Researcher: The target is a DUF5659 domain-containing protein from the Microgenomates group: MDKQYKTKDIFEAAWIYSQNIPLLWLEPDGRYFWFVFENKSIVEPLASQYWSQKAEGNIKQFVNSLKTLKDLIFSQKGEWRENSK

The starting nanobody, numbered sequentially along its chain, is: QVQLVETGGGLVQPGGSLRLSCTASGFTFSKDSMNWVRQAPGKGLEWLSGISSDGGSISYADSVKGRFTISRDNAKNTLYLQMNSLQPDDTAVYFCARHYHTPSGGRNPPLQYWGQGTQVTVSS

Co-folded model of the target and the binder:
Amino acid sequence: MDKQYKTKDIFEAAWIYSQNIPLLWLEPDGRYFWFVFENKSIVEPLASQYWSQKAEGNIKQFVNSLKTLKDLIFSQKGEWRENSK
Amino acid sequence: QVQLVETGGGLVQPGGSLRLSCTASGFTFSKDSMNWVRQAPGKGLEWLSGISSDGGSISYADSVKGRFTISRDNAKNTLYLQMNSLQPDDTAVYFCARHYHTPSGGRNPPLQYWGQGTQVTVSS
Repeated sequence: MDKQYKTKDIFEAAWIYSQNIPLLWLEPDGRYFWFVFENKSIVEPLASQYWSQKAEGNIKQFVNSLKTLKDLIFSQKGEWRENSK
Repeated sequence: QVQLVETGGGLVQPGGSLRLSCTASGFTFSKDSMNWVRQAPGKGLEWLSGISSDGGSISYADSVKGRFTISRDNAKNTLYLQMNSLQPDDTAVYFCARHYHTPSGGRNPPLQYWGQGTQVTVSS
């Protein structure tokens, strides 16, 4: 029943996102954000592929996912306080 | 067209309670995660809470944990925020927000939709 998978690593998150896993939200944690995904049982094998260097997929799809997550963080910094303020 | 309409704000004394509602249309509400955010005067937006599409996953910002409760009624396309123990620092415009994500492999930023907001004022 535990549904959430969280990571602060934007590259891991971009890999997961590129595999068509919806992002639930970003949780602020000081200067950083947790990328929160639902369906931990589906996400954990994907994360394992990434960290074991066995992840294979479309490179452009990964790069686009990474840019999307970076854009999301950037737009949400105006919604979250900056850490030095 | 996606529409989110927040209601239930108002003026309340410290320690009081309010229940906000957000009525959604123009998308399949039951398939999206939903969030509450707020913007205090002169400040940026603050994420408060999120709830998954079926309600099975819920998270809160530390600033509201224990005082606010998020819920949803998918049959009524409505998101709720029960706010208890309100303090002057809770004064803000409150928005419900939809995080729409299409992991299509294209360069499409996640779509965020917010309503017009509802004012909550906590003053002694």

Modeller: Every structure and change in binding here is predicted, not measured.

Researcher: What do the binder mutations Ser33Arg in CDR1 and Pro103Asp in CDR3 do?

Modeller: They are predicted to be deleterious, so the starting design remains the parent sequence. Each adds a charge, but neither design is placed reliably on the target, so contacts cannot explain the drop.

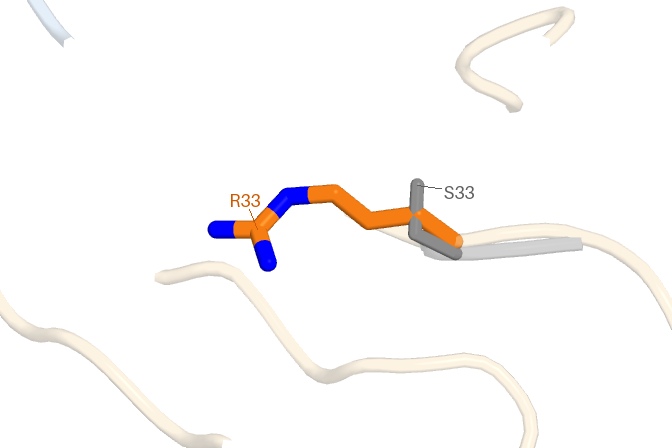
Ser33Arg with the old binder laid onto the new pose and no target residue near enough to draw; close-ups show old side chains gray, new ones orange and target residues blue. Each close-up shows one of several predicted models, with close polar atoms joined by dashes; the discussion ignores those that don't recur across predictions.

Researcher: What about Ser57Gly in CDR2, with Pro103Ser and Arg107Lys in CDR3?

Modeller: Computed binding goes down, and the mutant is dropped. Adding glycine and removing proline could loosen the loops, though the binding geometry is too uncertain to tell.

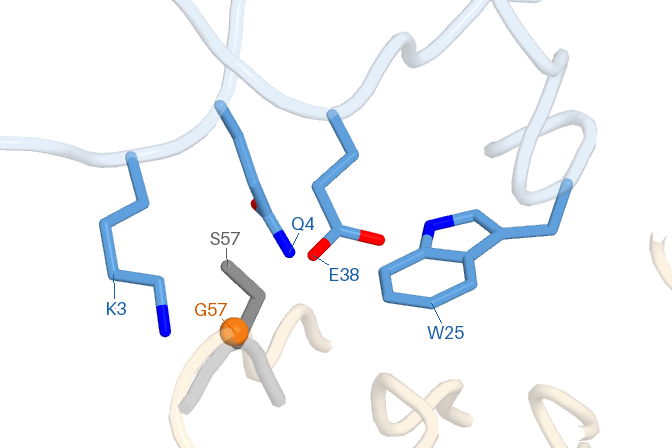
Ser57Gly with target Lys3, Gln4, Trp25 and Glu38.

Researcher: And Ser59Ile in CDR2 with His101Leu in CDR3?

Modeller: This pair comes out behind in the prediction and is set aside. Two polar side chains become hydrophobic, yet no dependable binding mode emerges.

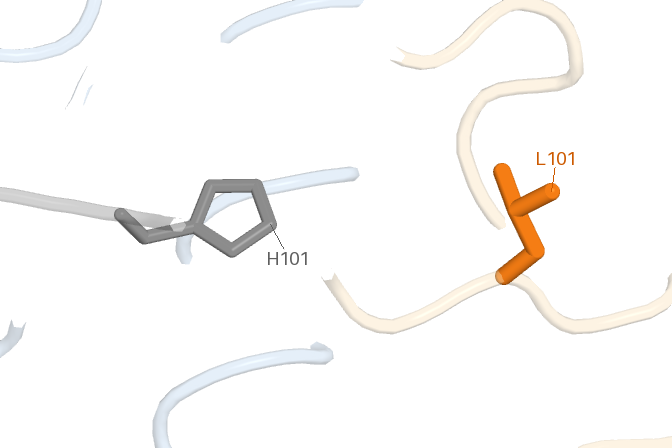
His101Leu with the old binder laid onto the new pose and no target residue within drawing range.

Researcher: How do His101Asn and Pro103Tyr fare?

Modeller: They are predicted to be neutral, so the parent sequence stays. The binder can now be placed, but its Asn101 finds no lasting partner and its Tyr103 only grazes target Asn20, which may be why nothing is gained.

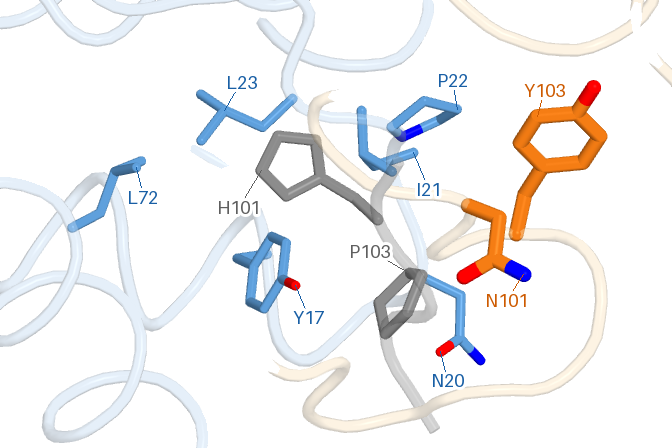
His101Asn and Pro103Tyr with target Tyr17, Asn20, Pro22 and Leu23.

Researcher: What happens with Gly50Met, Ser57Gln and Ile58Gln, all in CDR2?

Modeller: The mutant is inferior by the score and is discarded. The side chains are longer, but without a trustworthy complex the cause stays unknown.

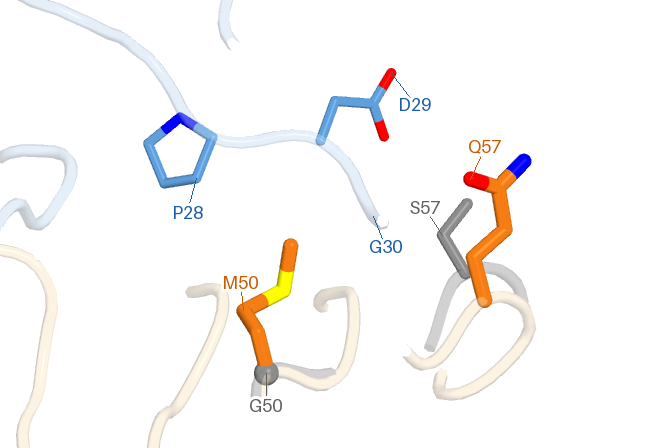
Ser57Gln and Gly50Met with target Pro28, Asp29 and Gly30, the old binder laid onto the new pose.

Researcher: And Asn35Trp in CDR1, with Ile51Phe and Asp54Lys in CDR2?

Modeller: Computed binding falls, leaving the parent sequence unchanged. With two added aromatic rings and a reversed charge, the binder still has no clear site, so there are no contacts to interpret.

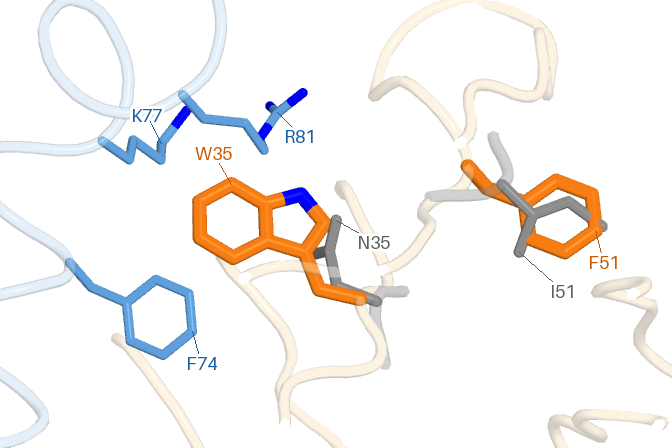
Asn35Trp and Ile51Phe with target Phe74, Lys77 and Arg81, the old binder laid onto the new pose.

Researcher: What about Asn35Ile, with His99Tyr and Pro103Tyr in CDR3?

Modeller: These are predicted to be beneficial, and the mutant becomes the parent sequence. A defined interface appears. Binder Ile35 rests against target Trp25, while binder Tyr99 lies against target Leu24, Trp25, Leu26 and Leu72. Binder Tyr103 meets target Tyr17, Gln61 and Asn64.

Target residues 24 to 26 form a hydrophobic stretch of strand, which plausibly suits isoleucine and a tyrosine ring better than the more polar asparagine and histidine. Pro103Tyr also occurs in the neutral mutant, which points toward positions 35 and 99 without isolating either.

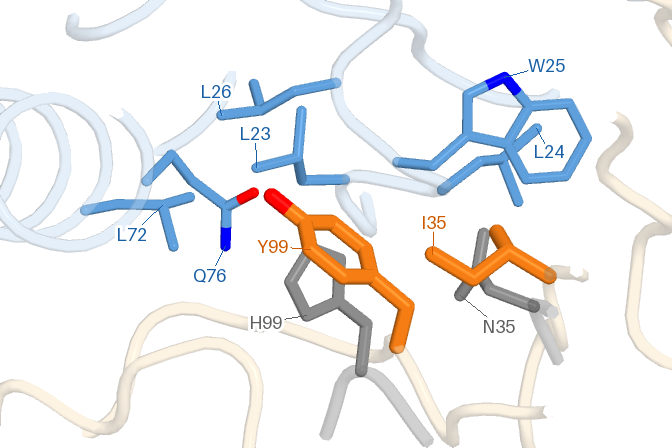
His99Tyr and Asn35Ile with target Leu24, Trp25, Leu26 and Leu72.

Researcher: What do His101Asn, Arg107Gln and Gln112Ile do in CDR3?

Modeller: They are predicted to stabilize the complex, and all three are carried forward. Binder His101 makes a backbone-to-backbone hydrogen bond with target Leu23. Its replacement also bonds to that backbone and nestles against target Pro22 and Leu23. Binder Ile112 reaches target Leu72, a hydrophobic pairing where glutamine has no steady partner. Binder residue 107 stays unengaged.

Elsewhere, the binder's framework engages target Arg81 through a backbone hydrogen bond from Leu45 and a salt bridge from Glu46. Binder Ser59 and Tyr103 lose their packing with target Trp25 and Tyr17, respectively, but the gains apparently outweigh that.

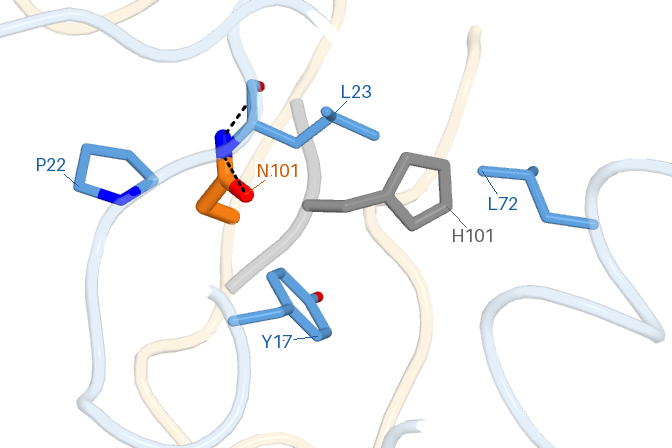
His101Asn with target Tyr17, Pro22, Leu23 and Leu72.

Researcher: How about Ser33Met, Gly56Phe and Asn101Met, one in each CDR?

Modeller: Computed binding drops sharply, and the mutant is rejected. In the parent sequence, Ser33 and Asn101 hydrogen-bond to the target backbone at Leu24 and Leu23, while binder Gly56 just brushes target Lys3. The mutant has no reliable placement, perhaps because long, nonpolar methionines fit poorly beside that backbone.

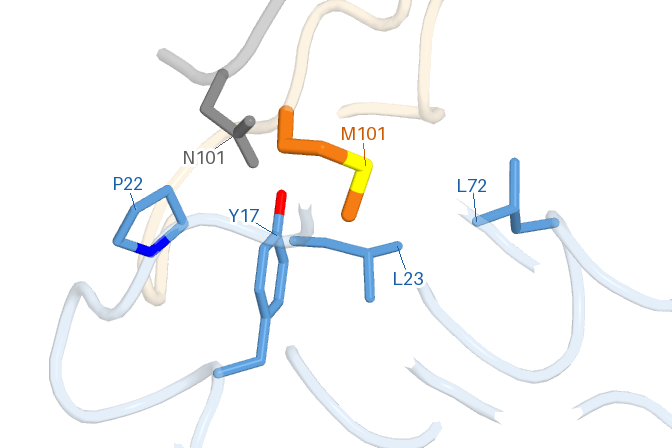
Asn101Met with target Tyr17, Pro22, Leu23 and Leu72, the mutant laid onto the earlier pose.

Researcher: And Ser33Arg, Asp54Asn and Gly106His?

Modeller: They come out far behind in the prediction and are not kept. Asp54Asn removes a negative charge near target Glu38, which might be expected to help, yet the binding mode becomes uncertain. Arginine may be too large where binder Ser33 fits against target Leu24 and Trp25. Histidine could also crowd the spot where Gly106, in CDR3, skims target Asn64 and Thr68.

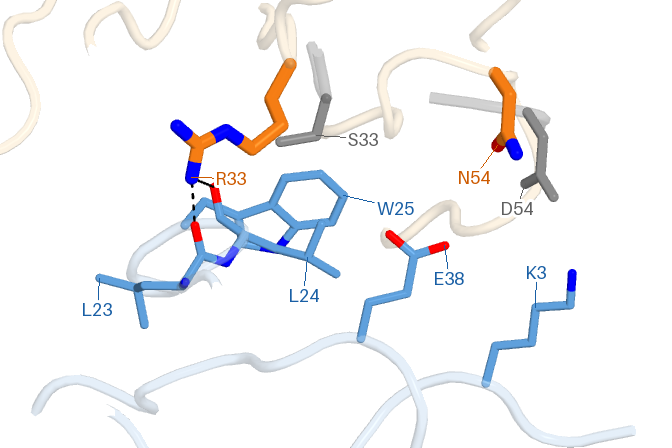
Ser33Arg and Asp54Asn with target Leu24, Trp25 and Glu38.

Researcher: What follows from Gly50Asp, Tyr103Ala and Ile112Leu?

Modeller: They are predicted to destabilize the complex greatly, so the parent sequence stands. Its Gly50 lies at the edge of target Trp25, its Tyr103 covers target Asn20 and Pro22, and its Ile112 meets target Leu72. The mutant cannot be positioned with confidence. A charge beside tryptophan or the missing ring could be responsible, and even the conservative leucine cannot be cleared.

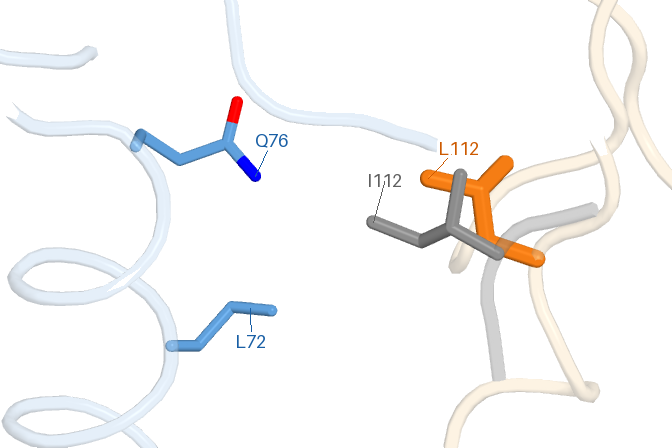
Ile112Leu with target Leu72 and Gln76, the mutant laid onto the earlier pose.

Researcher: What about Ile35Asn, Tyr103Asn and Asn108Pro?

Modeller: This mutant is far inferior by the score and is dropped. The binder shifts, and its restored Asn35 only skims target Leu24 and Trp25, consistent with the tryptophan preferring a hydrophobic partner. Binder residue 103 moves from target Asn20 and Pro22 to Tyr17, and binder residue 108 loses its faint touch on target Thr68. Hydrogen bonds from binder Leu45 to target Glu79 and from binder Ser59 to target Gln4 also disappear, although Ser59 regains packing with target Trp25.

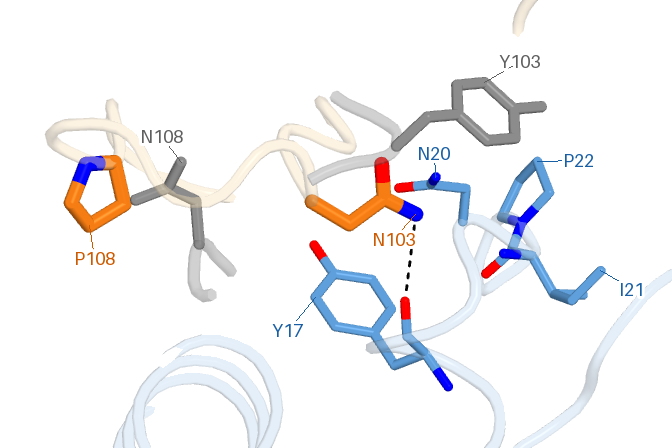
Tyr103Asn and Asn108Pro with target Tyr17, Asn20, Ile21 and Pro22, the old binder laid onto the new pose.

Researcher: And Ser33Asn, Gly50Ser and Pro109Asp?

Modeller: They are predicted to be strongly deleterious, and none is retained. No convincing complex remains. Pro109, in CDR3, has no steady contact to lose, so even modest enlargement at binder positions 33 and 50 may crowd target Trp25. A changed loop shape or the added charge is also a possible cause.

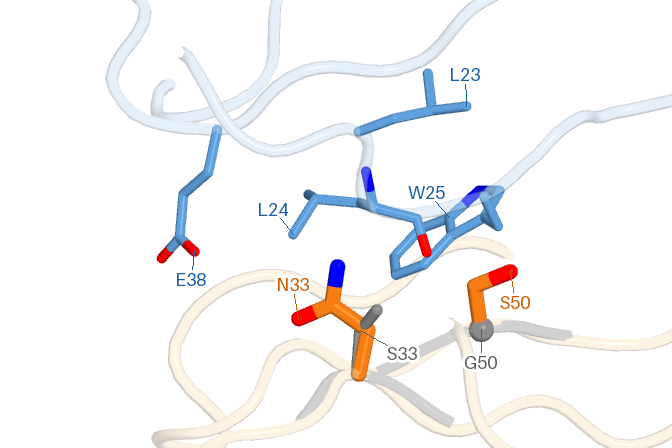
Ser33Asn and Gly50Ser with target Leu23, Leu24, Trp25 and Glu38, the mutant laid onto the earlier pose.

Researcher: How do Asn108Arg and Pro110Val in CDR3 fare?

Modeller: Computed binding goes up, and both join the parent sequence. Where binder Asn108 only grazes target Thr68, arginine lies against target Tyr17 and hydrogen-bonds with it, including to its backbone. Binder Val110 fits against target Tyr17, Leu23 and Leu72, whereas proline has no lasting contact. Valine plausibly fills a hydrophobic patch while arginine's long side chain covers the tyrosine, but their contributions cannot be separated.

Binder Gly106 also gains a backbone hydrogen bond to target Asn64, and binder Ile112 reaches target Gln76, while binder Tyr103 leaves target Asn20.

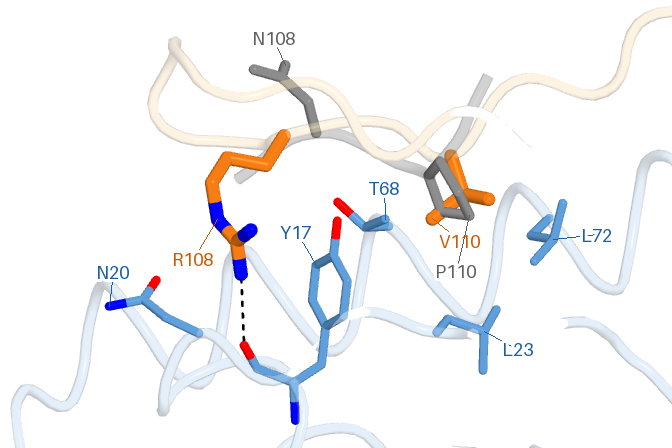
Asn108Arg and Pro110Val with target Tyr17, Leu23, Thr68 and Leu72.

Researcher: What about Thr28Ile in CDR1, with Pro109Ser and Leu111Lys in CDR3?

Modeller: The mutant comes out about level in the prediction and is not adopted. Binder position 28 stays out of contact, and Lys111 merely brushes target Leu72. Backbone hydrogen bonds to target Tyr17 appear at binder Ser109 and Val110 but vanish at Arg108. Target Asn64 trades its bond with binder Gly106 for packing with Gln107, and binder Leu45 loses packing with target Glu79. Gains and losses seem to cancel.

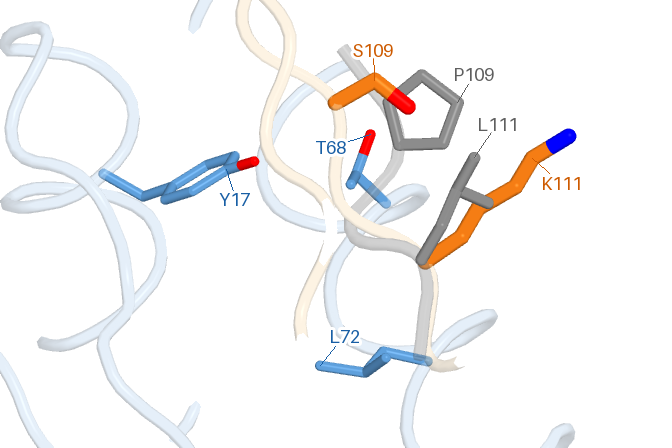
Pro109Ser and Leu111Lys with target Tyr17, Thr68 and Leu72.

Researcher: And Ser33Ile, Tyr99Phe and Asn101Asp?

Modeller: They are predicted to destabilize the complex severely and are discarded. The three original residues hydrogen-bond to the target backbone at Leu24, Leu26 and Leu23, respectively. Isoleucine and phenylalanine lack hydroxyls, and aspartate lacks asparagine's amide donor. Removing these donors together may explain why the mutant has no well-defined placement.

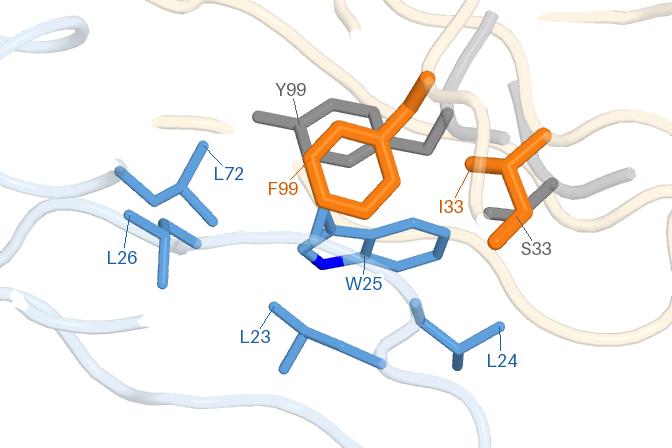
Tyr99Phe and Ser33Ile with target Leu23, Leu24, Trp25 and Leu26.

Researcher: What do Gly56Asn and Ser57His in CDR2 do alongside Val110Leu?

Modeller: Computed binding falls steeply, so the parent sequence is retained. Binder Asn56 reaches target Met1, where glycine has no partner. Binder His57 replaces serine's light touches with a hydrogen bond to the target's Asp2 backbone and packing that extends to its Lys3, Gln4, Leu24 and Glu38. Binder Tyr99 also picks up target Leu72.

However, binder Leu110 keeps target Leu23 and Leu72 but loses Tyr17, and the bonds from binder Gly106 to target Asn64 and from binder Arg108 to the target's Tyr17 backbone break. Contacts at a possibly mobile chain end may be poor compensation for disturbing CDR3.

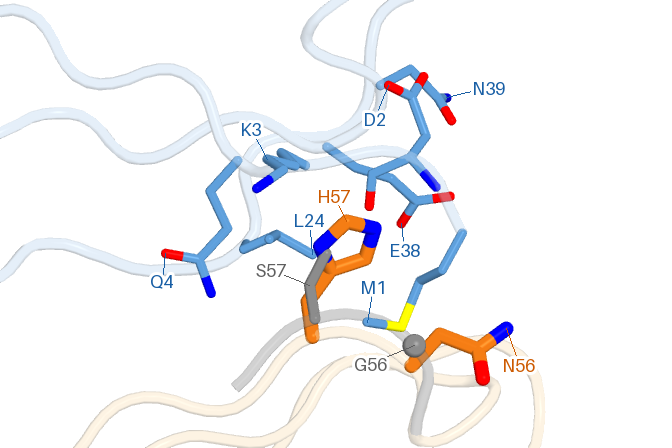
Ser57His and Gly56Asn with target Met1, Asp2, Lys3, Gln4, Leu24 and Glu38.

Researcher: How about Ser33Glu and Gly106Ile?

Modeller: The pair is predicted to be highly deleterious and is rejected. The original residues hydrogen-bond to target Leu24 and Asn64, respectively, while the mutant's position is unresolved. Glutamate may force charge and bulk against the hydrophobic strand, and isoleucine may prevent a loop shape that glycine allows.

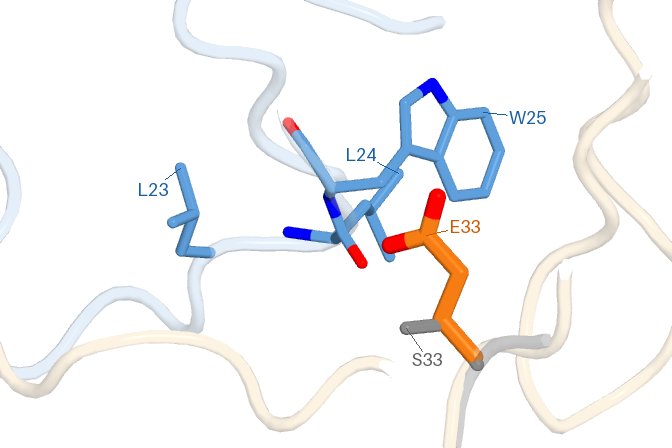
Ser33Glu with target Leu23, Leu24 and Trp25, the mutant laid onto the earlier pose.

Researcher: Which design is best overall?

Modeller: The one carrying Asn35Ile, His99Tyr, His101Asn, Pro103Tyr, Arg107Gln, Asn108Arg, Pro110Val and Gln112Ile. It comes out far ahead of the start in the prediction, with a moderately confident interface: QVQLVETGGGLVQPGGSLRLSCTASGFTFSKDSMIWVRQAPGKGLEWLSGISSDGGSISYADSVKGRFTISRDNAKNTLYLQMNSLQPDDTAVYFCARYYNTYSGGQRPVLIYWGQGTQVTVSS

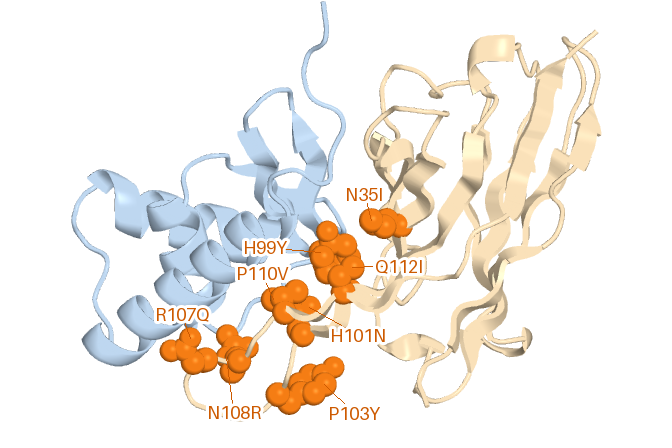
The final complex, with the target pale blue, the binder pale orange and side chains that differ from the start as orange spheres.

Researcher: What does this target want from a binder?

Modeller: The predictions favor hydrophobic packing combined with hydrogen bonds to the backbone along target Leu23 to Leu26. The binder supplies a small Ser33, a hydrophobic Ile35, a hydroxyl-bearing aromatic Tyr99 and a neutral, polar Asn101.

Against the target's helices, they favor aliphatic binder residues Val110 and Ile112 at target Leu72, and a long Arg108 at target Tyr17. Binder Gly106 and Gln107 hydrogen-bond to target Asn64 in the final model. The framework contributes too, with Val37, Leu45, Trp47 and Trp114 surrounding target Trp80, and Glu46 pairing with target Arg81.

They disfavor every mutant that enlarges binder Ser33, Gly50 or Gly106, as well as removing the donors facing the strand or trading CDR3 contacts for the target's N-terminus. Because the mutations always come in groups, each single-position preference remains an inference.